# Mutating a minibinder against Q56419

The target is the protein with UniProt accession Q56419.

Target sequence: MEGRTLEEVQEEVFKRHGVLVPKKELEDLAKALEEAGLLLTEKVEARLKEEEEKLKRERPMRLAGLSYPEGEREARAFLEAFRASYPGEGEEARVLLMPHLEPSRVPEVYGAALAALEKTPPPERIYLVGVAHRPLKEKAAALPVPFQTPFGPALPDLPALQALDALLPFELFNTPLAFREEHSLELPLFFLKGRFPEARVLPLLVARRSPELGEALKVVLRDFPGLLVLAVDLSHVGPRFGDTPLTRTLAEEARRRDLGFLERLAEGEPEAALAFLGANPTRIDGVEVVASLLPLLRERKGKVLAHRLDLEAPTLSAVGAGTLVL

Starting binder: SMEEKIRELAEKLAKLAQELAELAAQGEDPEELEKKMEEFIRVVLELYELTKEMNNPEAEYWLEMTIELVWEFLDAFREGNVEDAVELLMYIAEAAAFLAEALS

Co-folded model of the target and the binder:
């Protein structure tokens, strides 16, 4: 940035990475911030404190009417339509890897998860592990409150959550606001609650690799058996993720990378799956979750049921999604 | 070193995001706000150029989160959602601080 103007830097980044941040949008942003400048930070902070207090009691739906229907009857029809988009049969899952990408973008991948759930005995509880899209104070977090769904509240498994918290070297209940808009829990939960309406839930987020979480969960799962769900997306490629524009070659590499990762997990070799990613350029959403949960994935063999690399043409970017049963 | 440069830029980005939120809240110095916005974007774009040089999984995670938050911030702005834009600046500042810490 050796004394170059903003316009010159933007043009160079656009040429190299296909990312366009138009000067007018930057100017409009600056103007909007100026026009809103009366105590706006204090107003935002006050709103966040109020929402944090509400999140200590329950987590409301944020995506109803946007990603899935708000009404229960329509929501059940939605589930059945997604199941129908996957013509295959599932297999029983003790561990399920499923996406958290917008469901309408990858309907057969969610359909494959539903197919697996059909073969899975109703669990007493579900360990739902998503990816934090907001900073956490610690490497991982949980929110021990009901999560609202069109199928009724998904109740927390408080005894299992308290046992997990007691085994960790940090406070597990550390960042309620990170759950407020977290779609990596809400979107999978819709499907899980629809199929297992009586299961309690442990809603967990991983920000950074936490071997401590995996060791603690191994202990907790012995006393509190349940279904482990890794709610993760796969490859993230293209300018939206700090990469060059998607090409056919890059898309083929991303698909190969996703499938190579999933196949190694399916062989019960999670360390080999991580090493495979280290030998290949990658931005995979689920890496921190898998790296945290190694003790729960070792020697557990299974099957890849579905995969799609979802293309986002306006941004020349893509996100991979897959369904894996172990 | 490259990691030291990325750490310094991340620390700078965290400060700029926090200052932008504060300046927007005060509304008293529109010329300073514009200057800080230009500097903020410049630092974001320089971090973009350096993304491929990282070999630190924790720092890579925080950088990816920072980039995603910047896109959400721009989307909130395009939709006229100034309160959300300010909130996202606060998250960007936090993510960039963790990036800098991961590189220390």
């Amino acid at each position: 940035m050796e004394g170059r103007t903003l316009e010159e830097v933007q043009e160079e980044v656009f040429k190299r990475h296909g990312v366009l941040v138009p000067k007018k949008e930057l100017e409009d942003l600056a103007k909007a911030l100026e026009e809103a400048g009366l105590l706006l930070t204090e107003k935002v902070e006050a709103r966040l404190k109020e929402e944090e207090e509400k999140l200590k009691r329950e987590r409301p739906m944020r995506l109803a009417g946007l990603s899935y229907p708000e009404g229960e009857r329509e929501a059940r029809a939605f589930l059945e339509a997604f199941r129908a988009s996957y013509p295959g049969e599932g297999e029983e899952a003790r561990v399920l890897l499923m996406p958290h990408l917008e469901p309408s973008r990858v309907p057969e991948v969610y359909g494959a998860a539903l197919a697996a759930l059909e073969k899975t005995p109703p669990p007493e509880r579900i360990y739902l592990v998503g990816v934090a899209h907001r900073p956490l104070k610690e490497k991982a977090a949980a929110l021990p409150v009901p999560f609202q769904t069109p199928f009724g509240p998904a109740l927390p498994d408080l005894p299992a959550l308290q046992a997990l918290d007691a085994l960790l070297p940090f406070e597990l209940f550390n960042t309620p606001l990170a759950f407020r808009e977290e779609h990596s829990l809400e979107l999978p939960l819709f499907f899980l609650k629809g199929r297992f309406p009586e299961a309690r839930v442990l809603p967990l987020l991983v920000a950074r690799r936490s071997p401590e979480l995996g060791e603690a969960l191994k202990v907790v799962l012995r006393d509190f058996p349940g279904l482990l769900v890794l709610a993760v997306d796969l490859s993230h490629v293209g300018p939206r993720f700090g990469d060059t524009p998607l090409t056919r070659t890059l898309a083929e590499e991303a698909r190969r990378r996703d499938l190579g990762f999933l196949e190694r997990l399916a062989e019960g070799e999670p360390e080999a799956a991580l090493a495979f990613l280290g030998a290949n350029p990658t931005r995979i959403d689920g890496v921190e979750v898998v790296a945290s949960l190694l003790p729960l994935l070792r020697e557990r063999k299974g099957k890849v049921l579905a995969h799609r690399l979802d293309l986002e043409a306006p941004t020349l970017s893509a996100v991979g999604a897959g369904t894996l049963v172990l | 070193s490259m990691e030291e440069k990325i750490r310094e830029l991340a620390e700078k980005l965290a400060k700029l995001a926090q200052e932008l939120a504060e300046l927007a809240a005060q509304g008293e110095d529109p010329e300073e706000l514009e200057k800080k916005m230009e500097e903020f974007i410049r630092v974001v774009l320089e971090l973009y150029e350096l993304t491929k040089e990282m070999n630190n999984p924790e720092a890579e995670y925080w950088l990816e989160m920072t980039i995603e938050l910047v896109w959400e911030f721009l989307d909130a702005f395009r939709e006229g959602n100034v309160e959300d834009a300010v909130e996202l600046l606060m998250y960007i500042a936090e993510a960039a601080a963790f990036l800098a810490e991961a590189l220390s």

All structures and outcomes here are computed predictions, untested by experiment.

## Around target Arg134 and Arg283

Problem: Binder Leu88, on helix 4, grazes target Arg134, while binder Met54 and Ala97 have no stable contacts. Would M54E+L88E+A97E be a step backward?

Solution: Yes, predicted binding worsens, so the starting design remains the parent. Glu88 forms a salt bridge with target Arg134, but binder Glu72 loses its own. The glutamates may compete for one partner, though any of the mutations could be responsible.

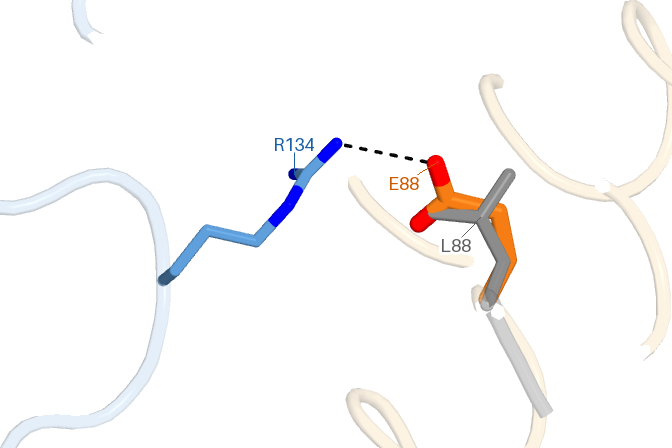
L88E beside target Arg134, with the old side chain gray, the new one orange and target residues blue. In every panel, a dashed line is a polar contact in that particular model; some don't hold up in repeat predictions, and the text doesn't count them.

Problem: Binder Lys52, in a loop, brushes target Asp243 and Thr244. Does K52R improve or worsen binding?

Solution: Neither; it looks neutral in the prediction, and the parent stays. Arg52 only skims target Arg283, so exchanging positive side chains here probably matters little.

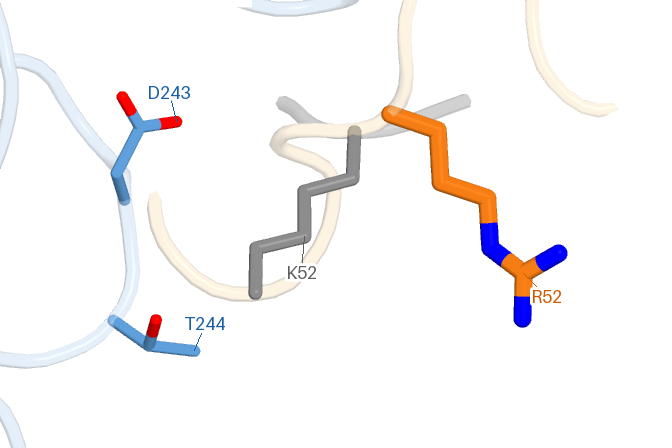
K52R with target Asp243 and Thr244.

Problem: Binder Phe98, on helix 4, rests against target Pro135. Is F98M worth synthesizing for tighter binding?

Solution: Yes, likely: the predicted gain is large, and this variant becomes the parent. Met98 has no lasting target contact, but on binder helix 2, Glu38 gains a salt bridge to target Lys23 and Arg42 meets target Thr5 and Leu6. Removing the rigid ring may let the whole binder settle better.

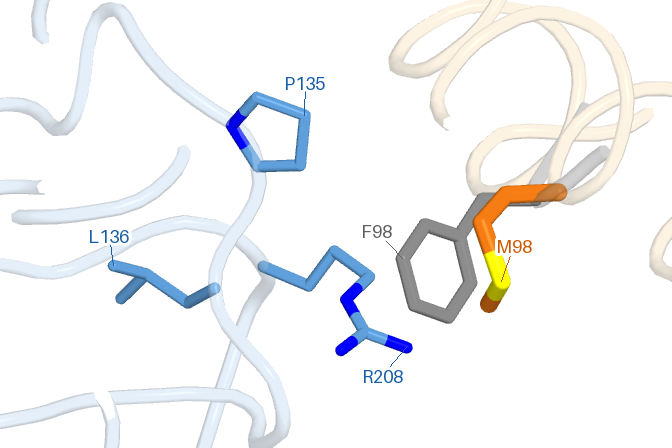
F98M with target Pro135, Leu136 and Arg208.

## Binder helices 2 and 3

Problem: Binder Gln26, in a loop, has no regular partner, while Glu64, on helix 3, forms a salt bridge with target Arg283. Is Q26E+E64Q favourable or unfavourable?

Solution: Unfavourable, by prediction, and the parent stays. Glu26 grazes target Gly37 and Leu38, and Gln64 lies against target Phe241 and Arg283. Losing the charge pair may contribute, but neither mutation is tested alone.

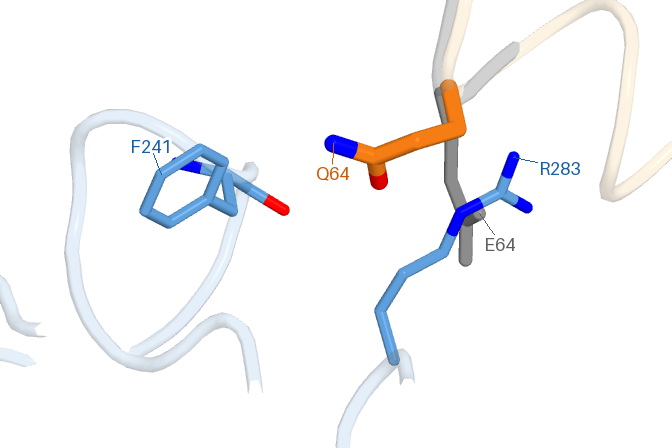
E64Q with target Phe241 and Arg283.

Problem: Binder Glu34, on helix 2, sits near the like charge of target Glu27, and binder Glu64 pairs with target Arg283. Would E34K+E64Q be a step backward?

Solution: Yes, modelled binding worsens, so the variant is dropped. Lys34 touches target Leu26 but approaches target Lys23, perhaps trading one repulsion for another. Gln64 holds target Arg283 by a hydrogen bond instead of a salt bridge.

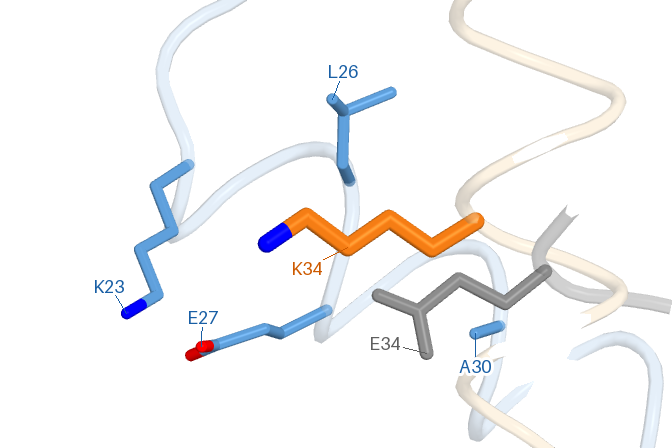
E34K with target Lys23, Leu26, Glu27 and Ala30.

Problem: Binder Met37, on helix 2, touches target Leu29, and binder Glu64 still pairs with target Arg283. Does M37L+E64Q improve or worsen binding?

Solution: It improves predicted binding slightly, and both mutations enter the parent. Leu37 reaches target Leu26, Leu29 and Ala30, while Gln64 hydrogen-bonds to target Arg283. Branched leucine plausibly fits this hydrophobic helix face better, although the gain belongs to the pair.

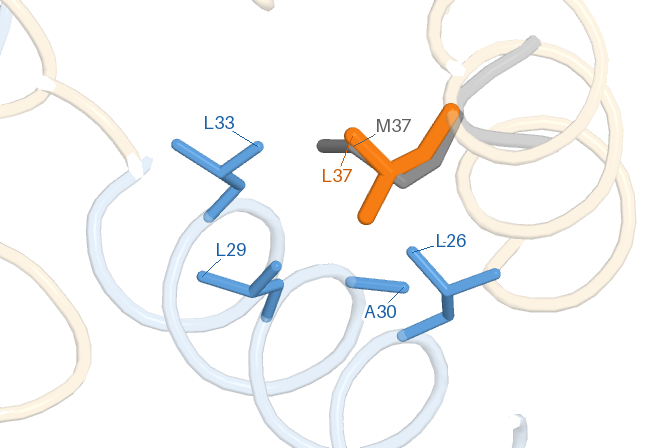
M37L with target Leu26, Leu29, Ala30 and Leu33.

Problem: Binder Ala25, on helix 1, has no stable contact, while Leu37 covers target Leu26, Leu29 and Ala30. Is A25G+L37M worth making for tighter binding?

Solution: No, it is expected to bind slightly worse, and the parent stays. The Gly25 backbone hydrogen-bonds to target Thr41, but Met37 keeps only target Leu26. Thinner hydrophobic packing may outweigh that bond.

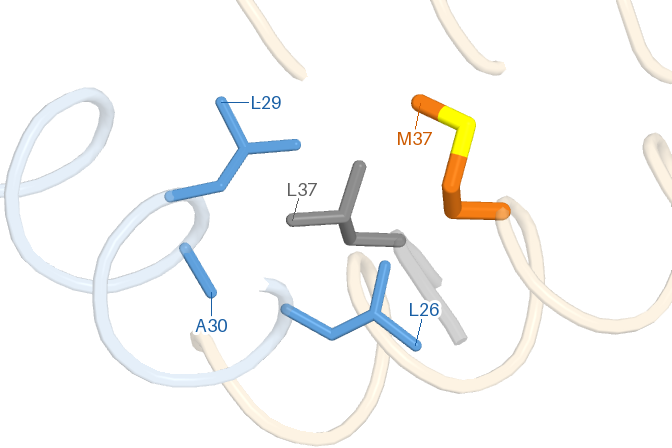
L37M with target Leu26, Leu29 and Ala30.

Problem: Binder Leu37 covers that same patch, Gln64 hydrogen-bonds to target Arg283, and binder Ala97 has no partner. Is L37M+Q64E+A97E favourable or unfavourable?

Solution: It is computed to be unfavourable and is set aside. Glu64 regains its salt bridge, Glu97 finds no partner, and Met37 touches only target Leu29. This again suggests a preference for leucine, without isolating it.

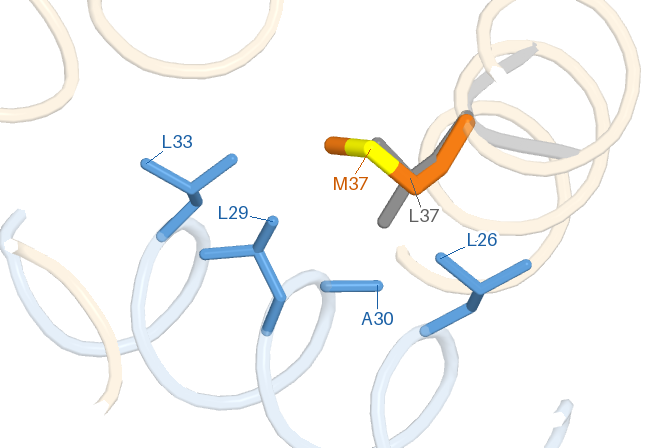
L37M with target Leu26, Leu29, Ala30 and Leu33.

## Helix ends and loops

Problem: Binder Ala25, Glu60 and Met98, on helices 1, 3 and 4, all lack stable target contacts. Would A25G+E60D+M98R be a step backward?

Solution: No, it is a predicted step forward and becomes the parent. Gly25 makes a backbone-to-backbone hydrogen bond with target Leu39, and Asp60 stays unengaged. Arg98 hydrogen-bonds to the backbone of target Leu136, despite the nearby positive charge of target Arg208. Either new bond could contribute.

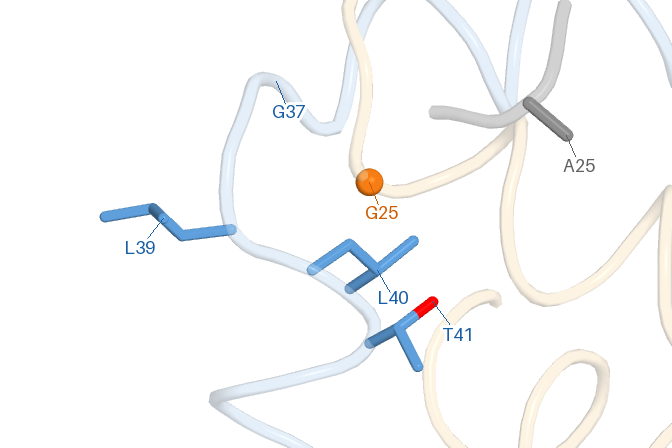
A25G with target Gly37, Leu39, Leu40 and Thr41, the old binder laid onto the new pose.

Problem: Binder Leu33, on helix 2, lies against target Ala30 and Leu33. Does L33I improve or worsen binding?

Solution: Neither, according to the prediction, so leucine stays. Ile33 keeps both contacts and adds target Glu34. The two isomers probably cover this surface about equally well.

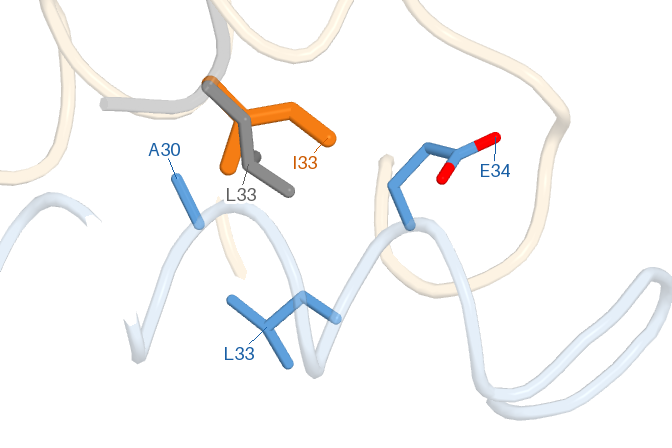
L33I with target Ala30, Leu33 and Glu34.

Problem: Binder loop residue Thr51 hydrogen-bonds to target Gly242 and Arg283. On binder helix 3, Glu58 pairs with target Arg208, and Met65 lies across target His133, Arg134 and Pro135. Is T51N+E58D+M65V worth synthesizing?

Solution: Probably not; predicted binding looks unchanged, and the parent stays. Asn51 keeps the bond to target Gly242 and Asp58 keeps the salt bridge, but Val65 loses contact. New salt bridges, including binder Glu68 to target Arg283, may compensate.

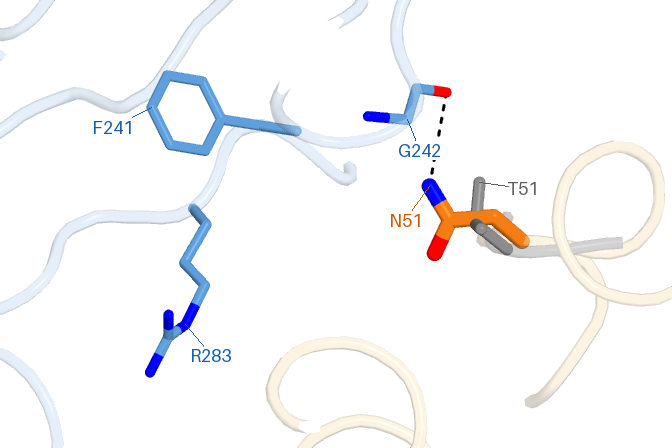
T51N with target Phe241, Gly242 and Arg283.

Problem: Binder Met54 occupies a loop with no consistent target contact. Is M54K favourable or unfavourable?

Solution: Neither; it is modelled as neutral and is not kept. Lys54 also finds no partner, which probably explains why the added charge matters little.

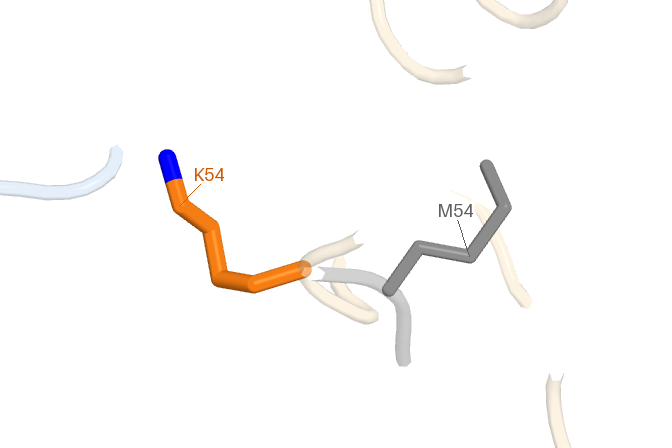
M54K, with no target residue close enough to draw.

Problem: Binder Gln26 brushes target Leu38, and binder Leu33 touches target Ala30 and Leu33. Would Q26D+L33I be a step backward?

Solution: No, the prediction is more like standing still, and the parent stays. Asp26 makes no stable contact, and Ile33 again adds target Glu34. Both changes seem too small to matter.

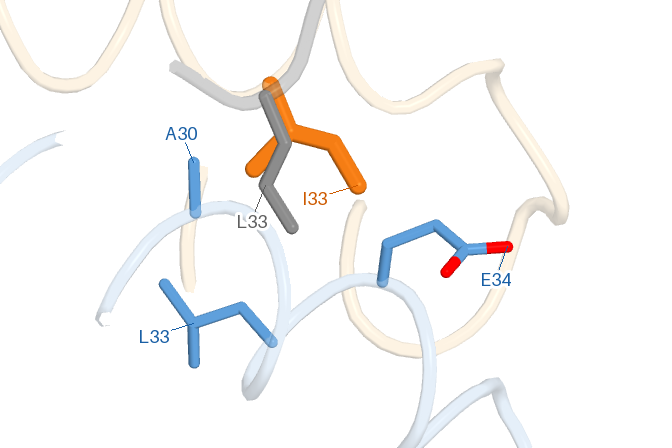
L33I with target Ala30, Leu33 and Glu34.

Problem: In the binder's loops, Glu28 grazes target Glu34, and Thr51 hydrogen-bonds to target Gly242 and Arg283. Does E28S+T51D improve or worsen binding?

Solution: It improves computed binding slightly, giving a new parent. Ser28 still only grazes target Glu34, and Asp51 loses its contacts. However, binder Ile67 now meets target Gly242, and binder Trp71 hydrogen-bonds to the backbone of target Pro239. Helix 3 may sit better; the mutated residues' own contacts do not explain the gain.

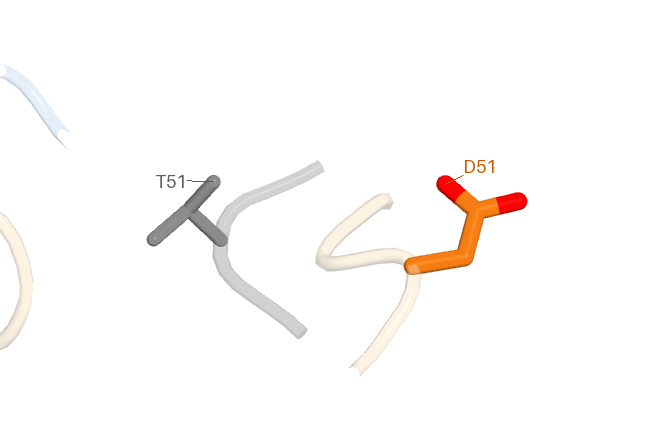
T51D, with the old binder laid onto the new pose and no target residue close enough to draw.

## Along the target from Glu27 to Thr41

Problem: Binder Glu34 lies against the similarly charged target Glu27, and binder Met54 has no partner. Is E34K+M54K worth making for tighter binding?

Solution: Probably not; expected binding is about the same, so the parent stays. Lys34 forms a salt bridge with target Glu27, and Lys54 touches target Ala279. Binder Ile67 and Trp71 lose their recently gained contacts, possibly cancelling any benefit.

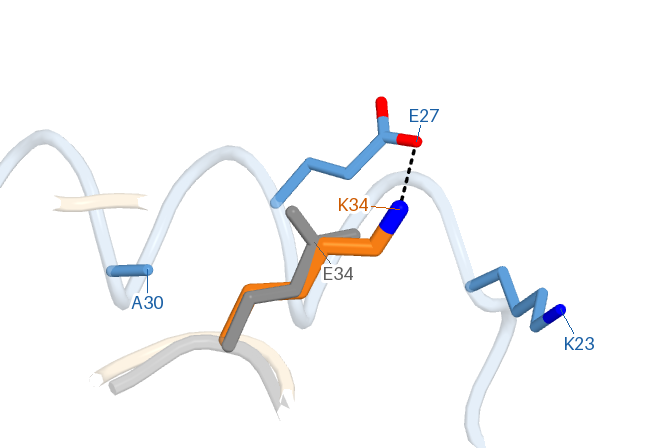
E34K with target Lys23, Glu27 and Ala30.

Problem: Binder Leu33 touches target Ala30, Leu33 and Glu34; binder Glu34 adjoins target Glu27; and binder Lys52 skims target Gly242. Is L33I+E34K+K52R favourable or unfavourable?

Solution: Slightly unfavourable in the prediction, so it is dropped. Lys34 pairs with target Glu27, but Ile33 loses target Leu33, and Arg52 approaches the positive target Arg283. Lost packing and repulsion may add up in this combination.

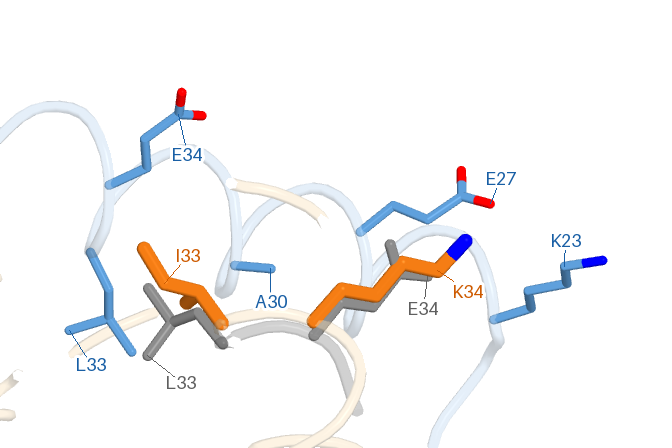
L33I+E34K with target Lys23, Glu27, Ala30, Leu33 and Glu34.

Problem: Binder Gly25, at the end of helix 1, hydrogen-bonds through its backbone to target Thr41. Would G25I be a step backward?

Solution: Yes, predicted binding worsens, and glycine stays. Ile25 presses against target Thr41, and the hydrogen bond disappears. A bulky, branched side chain probably hinders the backbone's close approach.

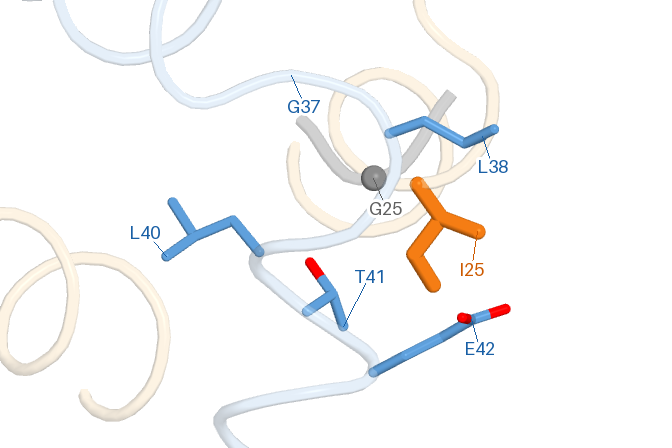
G25I with target Gly37, Leu38, Leu40, Thr41 and Glu42.

Problem: Binder Glu34 still rests against target Glu27. Does E34K alone improve or worsen binding?

Solution: Neither; it is predicted to be neutral, and the parent stays. Lys34 forms the salt bridge with target Glu27, but surface charge pairs compete with water and may yield little net gain.

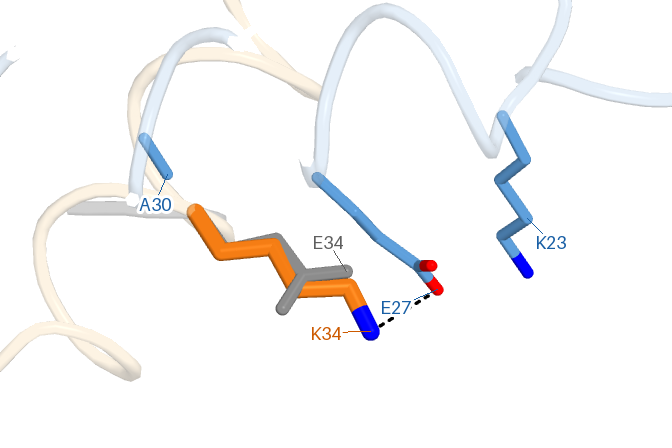
E34K with target Lys23, Glu27 and Ala30.

## The whole interface

The best design carries A25G+E28S+M37L+T51D+E60D+E64Q+F98R. It is predicted to bind far better than the starting design, with a confidently modelled interface.

Final binder: SMEEKIRELAEKLAKLAQELAELAGQGSDPEELEKKLEEFIRVVLELYELDKEMNNPEADYWLQMTIELVWEFLDAFREGNVEDAVELLMYIAEAAARLAEALS

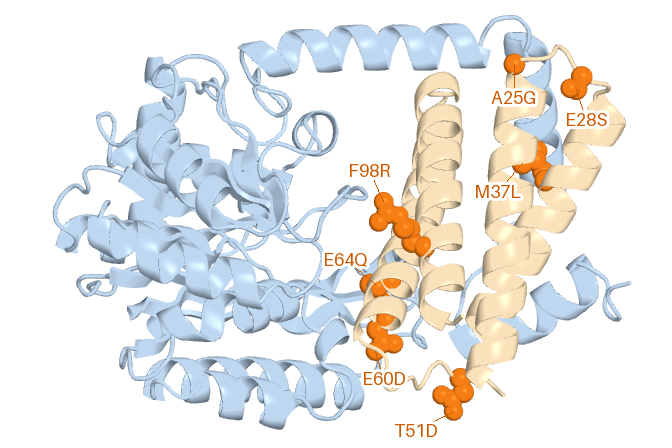
The final complex, with the target pale blue, the binder pale orange and side chains that differ from the start as orange spheres.

The predictions favor hydrophobic side chains at binder positions 33, 37 and 41, against the target helix bearing Leu26, Leu29, Ala30 and Leu33. Leucine appears preferable to methionine at 37, although that exchange is never tested alone.

Much of the remaining interface is never mutated, so its importance is inferred from contacts. The binder's aromatic Tyr48 and Trp71 engage target Val19 and Pro239, while binder Trp62 and Tyr91 cover target Pro135. Acidic binder residues meet target arginines: Glu58 with Arg208, Glu72 with Arg134, and Glu87 with Arg47 and Arg180.

At binder position 98, the predictions strongly favor flexible methionine over phenylalanine, and arginine is accepted within an improved combination. At 25 they favor glycine over bulky isoleucine. They give no reason to reverse the charge at 34 or add lysine at 54. Extra glutamates at 88 and 97 appear only in poorer variants, so they are best avoided, though neither is individually shown to cause the loss.